# A helical minibinder against inorganic diphosphatase

The binder covers a mixed surface on inorganic diphosphatase from Bacilli, the enzyme that hydrolyzes pyrophosphate. This surface comprises loops rich in acidic residues, strands bearing polar and aromatic side chains, and a helical stretch with a hydrophobic patch.

Target sequence: MSRLINVTIDRPIGYKNEQGTVYPINYGHVKNIIAGDGEEQDAYVISNTVNGPIESFEGVLIAIVKRHDDNETKWIISAPGETYTTEELSDKVHFIEQYFDTSIYLVD

Starting binder, 69 residues: LAMTLKELIKYYSKSKNRRPIVRQAIVEVMKELGEEARESDFKRWNFFELLQFYANLQERLAARRAAQQ

Folding the sequences together gives this model.
């Protein structure tokens, strides 16, 4: 049973940080879900309904990014009914996850 | 000797309170560089961004120290 999750966007598509990393997808957090470091749960937004920067997104959890050198996971949120392979998701989050030892697990 | 981004990730991933710890480290290095900063300036920065920024700060500090030789 999939519950709708609201993501507040912290780094919209096109955001460039001070070190030159450009975010090709929207990235943010889920309020009221606390990660292991005491901060709110981070989430990537990956959806065919979104092609540009947004301020928030309402969707469903479709995958988790498990970082094996880390105690915490990152969530991947999409629109209801969208499906992706782990390879597709890995490519979309590679811009950050290339620096970590990660696996992606689909949520049924 | 400045640690690479991957070395910093490995080092700081061991702590449950990793983001606050890295924010504190950033502020300390910025103070040594003569720059004002507070931990709240880095709220909402994800772990990757914090370490990427911190690695750059350590390189700047190392370069400053080498220039004083």
């Amino acid at each position: 049973m999939s519950r709708l999750i609201n993501v507040t966007i912290d780094r919209p598509i096109g955001y460039k940080n001070e070190q030159g990393t450009v975010y090709p997808i929207n990235y943010g957090h889920v309020k009221n879900i606390i990660a292991g470091d005491g901060e709110e749960q981070d989430a990537y937004v990956i959806s065919n309904t979104v092609n540009g920067p947004i301020e928030s997104f309402e969707g469903v959890l479709i995958a988790i990014v498990k970082r094996h050198d880390d105690n915490e996971t990152k969530w991947i949120i999409s629109a209801p009914g969208e499906t992706y392979t782990t390879e597709e998701l890995s490519d979309k989050v590679h811009f950050i996850e290339q620096y970590f030892d990660t696996s992606i697990y689909l949520v049924d | 000797l400045a640690m690479t981004l991957k070395e910093l990730i490995k080092y700081y991933s061991k702590s449950k309170n990793r983001r606050p710890i890295v924010r504190q480290a950033i502020v300390e290095v910025m103070k040594e560089l003569g720059e004002e900063a507070r931990e709240s300036d880095f709220k909402r920065w994800n772990f990757f961004e914090l370490l990427q920024f911190y690695a750059n700060l350590q390189e700047r500090l190392a370069a400053r120290r080498a220039a004083q030789q």

Helix 1 of the binder lies against the target's Tyr99 and Phe100, and helix 2 faces the acidic loops around Asp37 and Glu72. Helix 3 and the loop before it run across the strands and reach the same aromatic pair. All structures and effects described here come from computational prediction, and none has been confirmed by experiment.

Every edit is to the binder. Each variant is built from, and compared with, the current lead, which at first is the starting design.

## Helix 2 and its neighborhood

Arg18Pro is predicted to be beneficial. The arginine, at the start of helix 2, forms salt bridges with the target's Asp70 and Glu72 but also lies near the like charges of Arg67 and Lys74. Proline only grazes Asp37 and Asn71, while the backbone of binder Lys16 gains a hydrogen bond to Asn71. Relief of repulsion and proline's good fit in the first turn of a helix may together outweigh the lost salt bridges. This variant becomes the current lead.

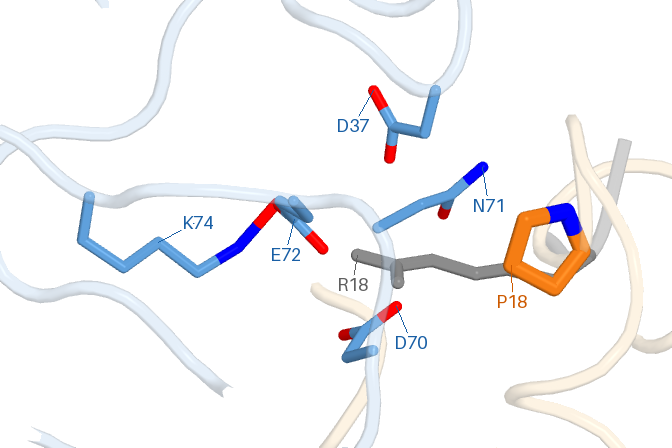
Arg18Pro is shown near Asp37, Asp70, Asn71, Glu72 and Lys74, with the old side chain gray, the new one orange and the target's residues blue. Each close-up shows one of several predicted models, with close polar atoms joined by dashes; the text counts only contacts that most of the models share.

Lys43Asn ranks about the same as the current lead and is not kept. Either side chain at this loop position makes only glancing contact with the target's Glu39, so the lysine's charge probably contributes little.

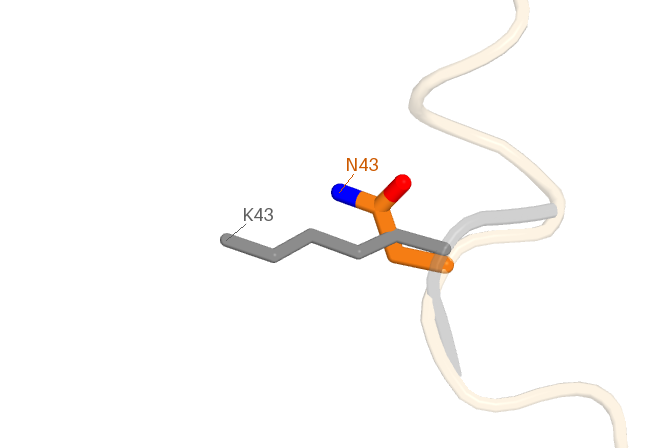
Lys43Asn is shown with no target residue close enough to be drawn.

Arg19Lys/Glu49Asn/Gln52Glu ranks far worse, and no reliable binding pose emerges. In the current lead, Arg19 forms salt bridges with the target's Asp37, Asp42 and Glu72. On helix 3, Glu49 pairs with the target's Arg11 and hydrogen-bonds to Tyr23, while Gln52 hydrogen-bonds to Asn17 and Thr21. The edits remove a guanidinium group, a negative charge and a hydrogen-bond donor together, so no single one can be blamed.

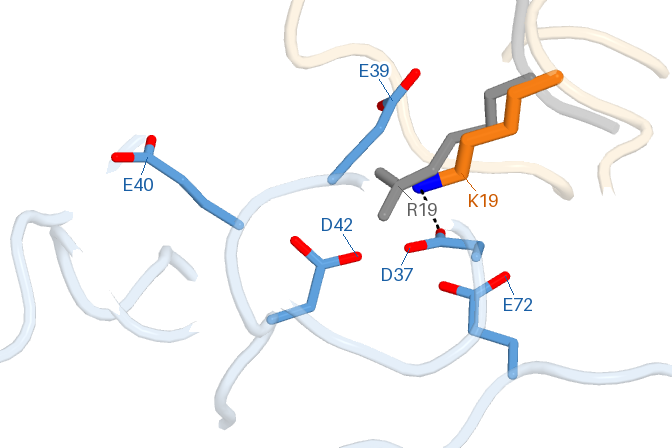
Arg19Lys is shown with the target's Asp37, Glu39, Glu40, Asp42 and Glu72.

Arg23Tyr is predicted to destabilize the complex severely. The arginine on helix 2 forms a salt bridge with the target's Glu39, whereas tyrosine finds no stable partner. The binder shifts, and its Arg19 loses hold of Asp37 and Glu39, while the Lys16 backbone bond to Asn71 breaks. New contacts appear with the target's Arg11, Glu18 and Gln19 but do not compensate. The original charge pair seems to help keep helix 2 in register.

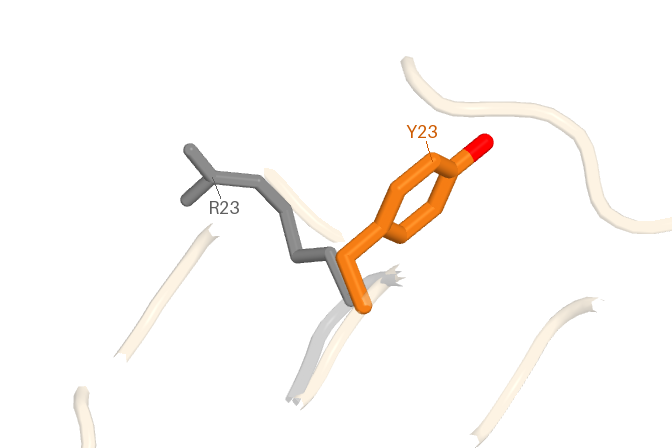
Arg23Tyr is shown with the old binder laid onto the new pose and no target residue near enough to draw.

## The aromatic patch and the acidic surface

Leu5Lys is predicted to be strongly deleterious. Leucine on helix 1 packs against the target's Tyr99, and lysine still does so, although the distant Lys16 backbone bond to Asn71 is lost. The contacts alone do not account for so large an effect. One possibility is that a flexible, charged side chain seats helix 1 less well than a hydrophobic one.

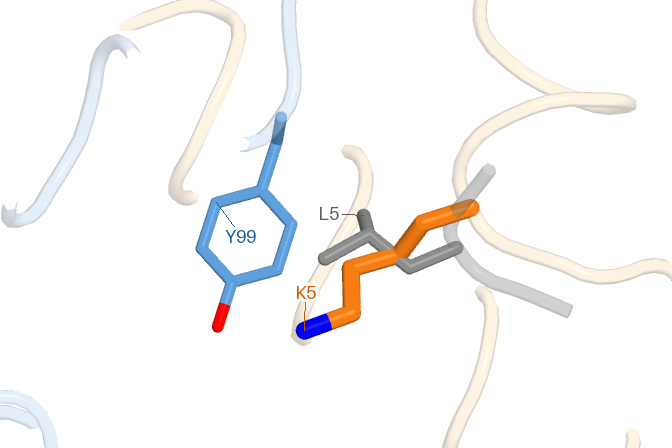
Leu5Lys is shown beside the target's Tyr99.

With Arg44Lys, the design ranks worse. From the loop before helix 3, arginine forms a salt bridge with the target's Asp10 and both hydrogen-bonds to and packs against His29. Lysine merely brushes Arg11, and new packing of binder Trp45 and Phe53 on the target's Glu18 does not make up the difference. Since the charge is unchanged, the reach and flat, multi-donor shape of the guanidinium group probably matter.

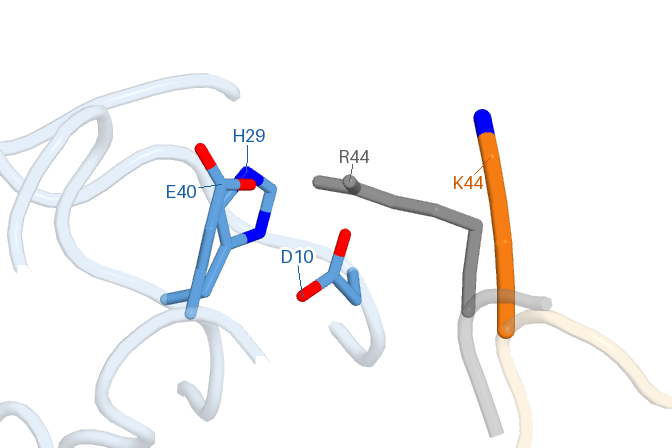
Arg44Lys is shown with the target's Asp10, His29 and Glu40.

Arg19Tyr is predicted to destabilize the complex. Tyrosine packs against the target's Asp37 and Glu39 and hydrogen-bonds to Glu72, but it cannot replace arginine's salt bridges to Asp37, Asp42 and Glu72. Elsewhere, binder Asn56 gains a hydrogen bond to Gln19 and Lys16 loses its bond to Asn71. This cluster of carboxylates appears to favor a cation, even with the target's Lys74 nearby.

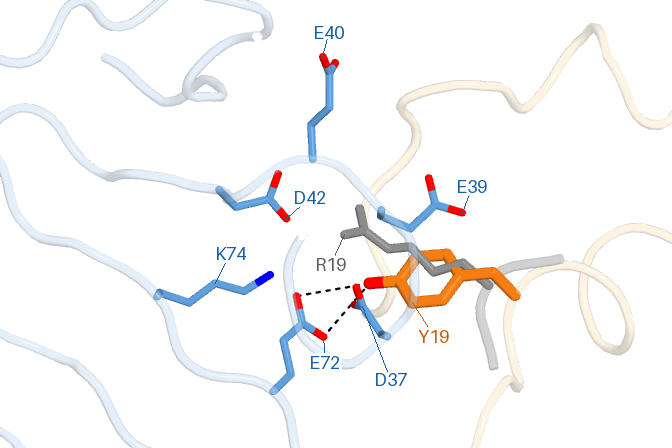
Arg19Tyr is shown among the target's Asp37, Glu39, Glu40, Asp42, Glu72 and Lys74.

Leu5Trp/Phe48Asn/Phe53Ala ranks far worse, leaving the binder without a dependable placement. In the current lead, Leu5 rests on the target's Tyr99, Phe48 on helix 3 packs against Thr21, Ile96, Tyr99 and Phe100, and Phe53 hardly reaches Glu18 and Gln19. Replacing the well-packed Phe48 ring with a small polar group is a plausible cause, but added bulk at position 5 or lost bulk at 53 could also contribute.

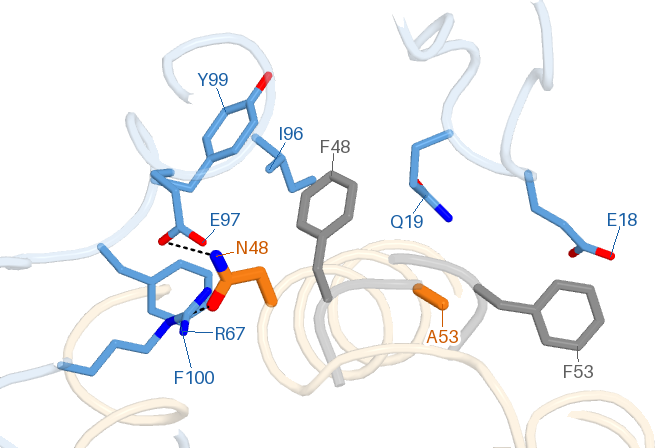
Phe48Asn and Phe53Ala are shown with the target's Glu18, Gln19, Arg67, Ile96, Glu97, Tyr99 and Phe100.

## Helix 1 and the turn into helix 2

Lys16Pro/Pro18Lys/Pro20Ala is predicted to stabilize the complex. Where Pro18 makes little contact, Lys18 forms salt bridges with the target's Asp70 and Glu72, hydrogen-bonds to Asn71 and packs against Asp37 and Glu72. Proline at loop position 16 gives up the backbone bond to Asn71, and position 20 stays at the fringe of Glu39.

Lysine thus recovers the salt bridges of the original Arg18, apparently without its close approach to Arg67 and Lys74. That is an attractive explanation, but the repositioned prolines may also reshape the turn, and the effects cannot be separated. All three edits pass into the current lead.

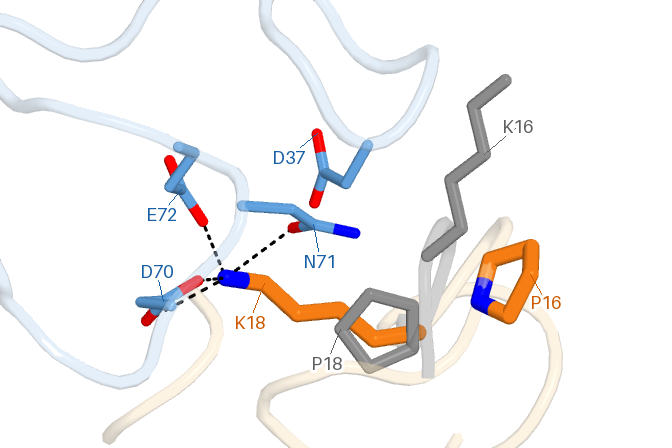
Pro18Lys and Lys16Pro are shown with the target's Asp37, Asp70, Asn71 and Glu72.

Ser13Arg/Lys18Pro/Phe53Leu ranks worse. At the end of helix 1, arginine exchanges serine's packing on the target's Asp70 for packing and a salt bridge with Asp69. Proline at 18 keeps only a contact with Asp37, surrendering lysine's salt bridges and hydrogen bond, and binder Ser15 loses a backbone bond to Asn71. Position 53 remains peripheral. The losses around the turn may outweigh the new charge pair, though this variant isolates none of the edits.

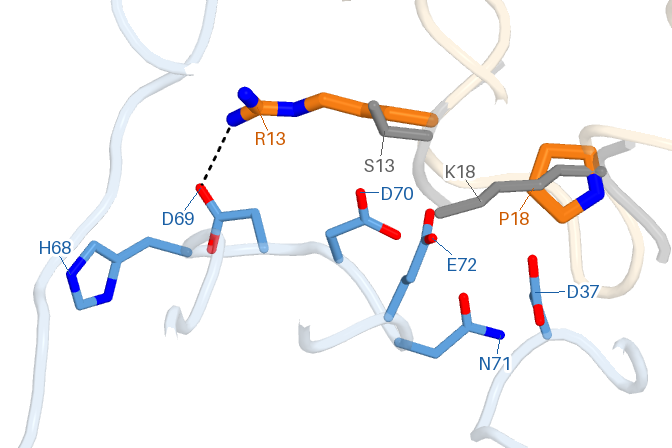
Lys18Pro and Ser13Arg are shown with the target's Asp37, His68, Asp69, Asp70, Asn71 and Glu72.

Ile9Leu is predicted to be deleterious. Isoleucine on helix 1 packs against both Tyr99 and Phe100 of the target, while leucine reaches only Phe100. Binder Ser13 gains hydrogen bonds to the backbones of Asp69 and Asn71, without rescuing the variant. The two side chains are isomers, so the branching pattern of isoleucine probably fits the aromatic pair better.

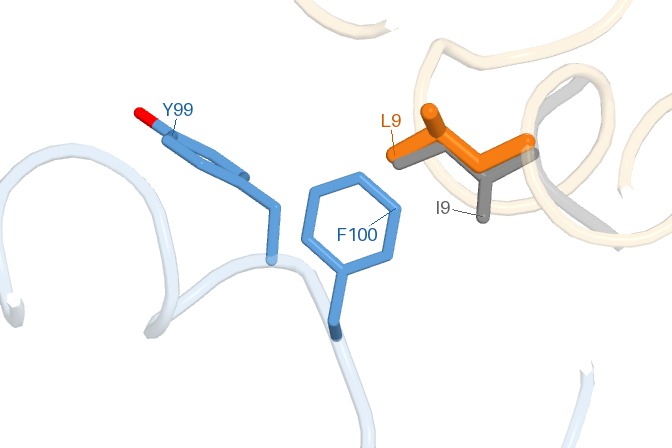
Ile9Leu is shown against the target's Tyr99 and Phe100.

## The binder's loops and helix 3

Arg44Glu is predicted to destabilize the complex. In the current lead, the arginine forms salt bridges with the target's Asp10 and Asp42 and also engages His29. Glutamate loses these contacts and places a negative charge near Asp10. Taken with the lysine variant, this suggests that the site favors both the charge and the geometry of arginine.

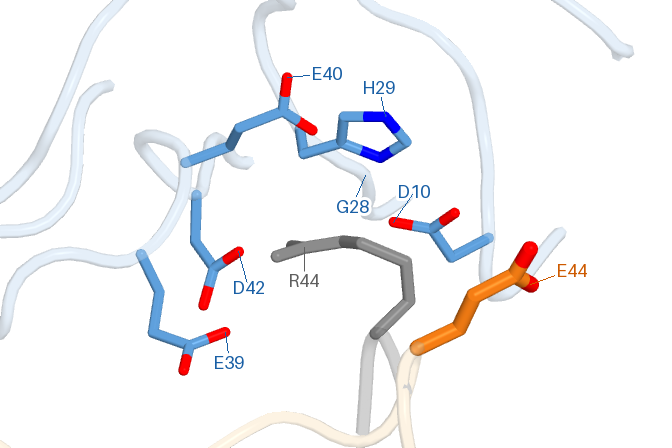
Arg44Glu is shown with the target's Asp10, Gly28, His29, Glu39, Glu40 and Asp42.

Glu49Lys ranks far worse, with no trustworthy pose for the complex. Glutamate packs against the target's Arg11 and Tyr23, forming a salt bridge with the first and a hydrogen bond with the second. Lysine cannot accept that hydrogen bond and would likely repel Arg11. Although much of the target's surface is acidic, this spot appears to call for a negative partner.

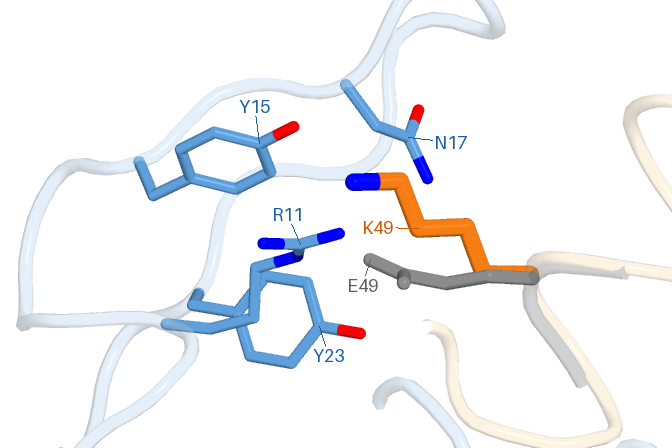
Glu49Lys is laid onto the earlier design's pose, near the target's Arg11, Tyr15, Asn17 and Tyr23.

Lys14Arg is predicted to be neutral, and the current lead keeps its lysine. In the loop after helix 1, lysine just reaches the target's Asp69, and arginine packs against it. The charge is unchanged, and the extra contact seems too modest to matter.

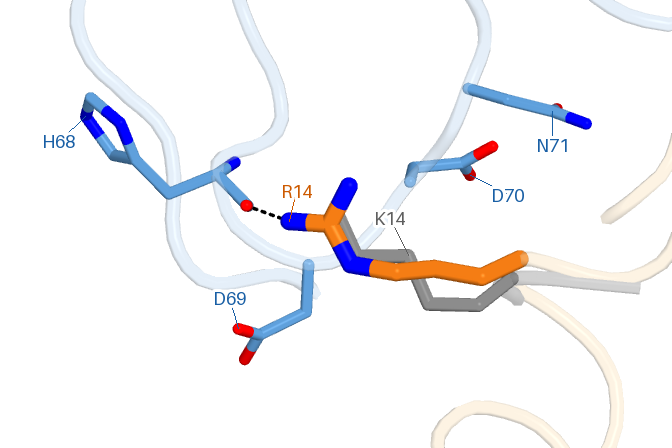
Lys14Arg is shown beside the target's His68, Asp69, Asp70 and Asn71.

Ile9Phe/Arg19Ser/Glu49Met is predicted to be highly deleterious, and the binder's position becomes uncertain. The edits put a larger ring where Ile9 meets the target's Tyr99 and Phe100, remove the Arg19 salt bridges, and eliminate the carboxylate that pairs with Arg11. Each of these positions has already proved sensitive to a single edit, so any or all could be responsible.

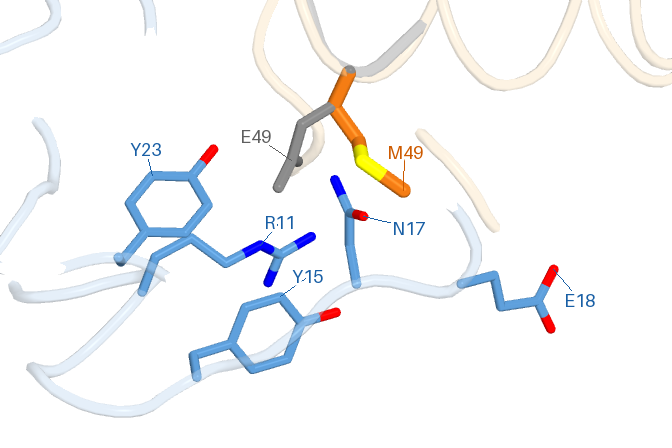
Glu49Met is laid onto the earlier design's pose, with the target's Arg11, Tyr15, Asn17, Glu18 and Tyr23.

Phe48Tyr leaves the ranking essentially unchanged and is not carried forward. Tyrosine preserves the packing on the target's Thr21, Ile96, Tyr99 and Phe100 and adds a hydrogen bond to Thr21. The new bond may only repay the cost of stripping water from the hydroxyl, leaving the shared ring as the likely useful feature.

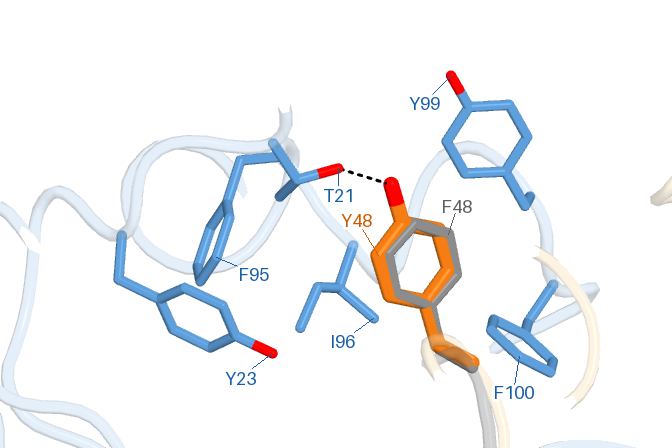
Phe48Tyr is shown with the target's Thr21, Tyr23, Phe95, Ile96, Tyr99 and Phe100.

Asn46Phe/Phe48Thr/Glu49Met ranks far worse and yields no credible binding arrangement. In the current lead, Asn46 hydrogen-bonds to the target's Tyr23 and packs on Tyr27, just ahead of the Phe48 packing and the Glu49 charge pair. The edits remove polar partners of Tyr23 and Arg11 along with the aromatic ring at 48. Their individual contributions remain unresolved.

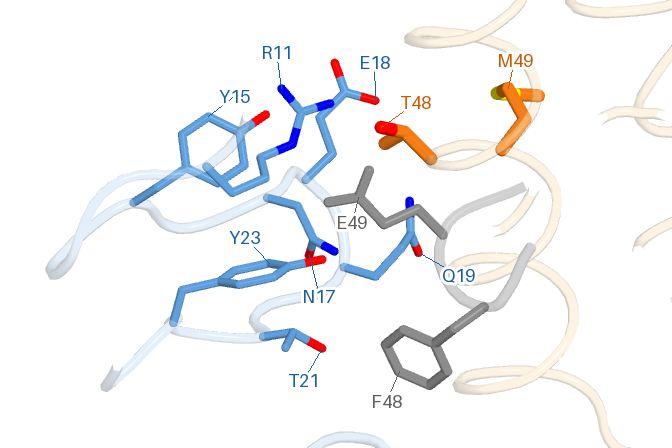
Glu49Met and Phe48Thr are laid onto the earlier design's pose, with the target's Arg11, Tyr15, Asn17, Glu18, Gln19, Thr21 and Tyr23.

## The end of helix 1

Ser13Arg, made alone, is predicted to be beneficial and joins the current lead. Serine simply packs on the target's Asp70. Arginine packs on Asp69 and Asp70, forms a salt bridge with Asp69 and hydrogen-bonds to its backbone. The main chain at 13 also bonds to that of Asn71, and neighboring binder Lys14 gains a salt bridge with Asp69.

A long cation seems well suited to this acidic loop. The poorer ranking of Ser13Arg/Lys18Pro/Phe53Leu therefore probably arises from the other two edits, or from how they combine with arginine.

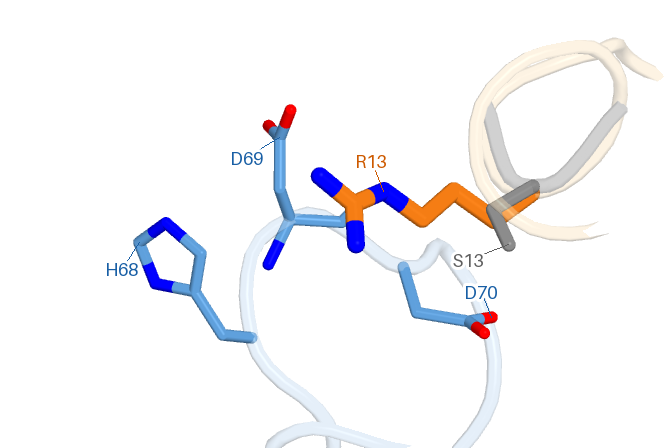
Ser13Arg is shown with the target's His68, Asp69 and Asp70.

## The complete interface

The best design overall differs from the start by Ser13Arg/Lys16Pro/Arg18Lys/Pro20Ala. It ranks far better than the starting design, and its interface is predicted with confidence.

Final sequence: LAMTLKELIKYYRKSPNKRAIVRQAIVEVMKELGEEARESDFKRWNFFELLQFYANLQERLAARRAAQQ

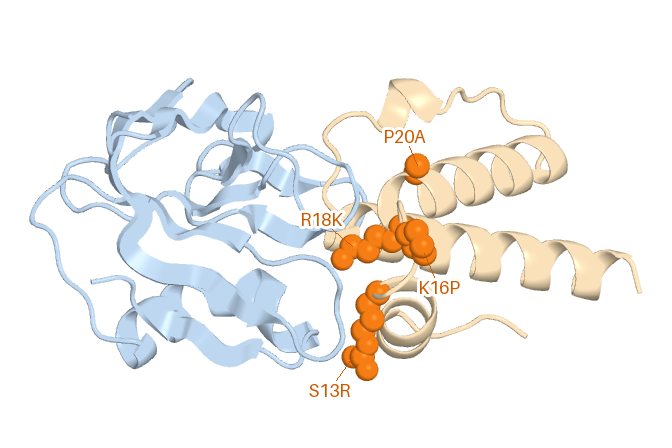
The whole final complex is shown with the target pale blue, the binder pale orange and the side chains that differ from the start as orange spheres.

The predictions favor positive side chains along the target's acidic surface: arginine at binder position 13 for Asp69, at 19 for Asp37, Asp42 and Glu72, at 23 for Glu39, and at 44 for His29 and nearby carboxylates. Lysine at 18 serves Asp70 and Glu72, though its support comes from edits made together with others. Position 49 instead favors glutamate, facing the target's Arg11 and Tyr23. Binder Asn46 and Gln52 supply further hydrogen bonds but have not been tested singly.

Against Tyr99 and Phe100, the predictions favor fitted hydrophobic groups: leucine at 5, isoleucine at 9 and phenylalanine or tyrosine at 48. Positions 14 and 43 tolerate the substitutions tried. They disfavor lysine at 5 or 49, tyrosine in place of the helix 2 arginines at 19 and 23, an acid at 44, and even the seemingly conservative Arg44Lys and Ile9Leu.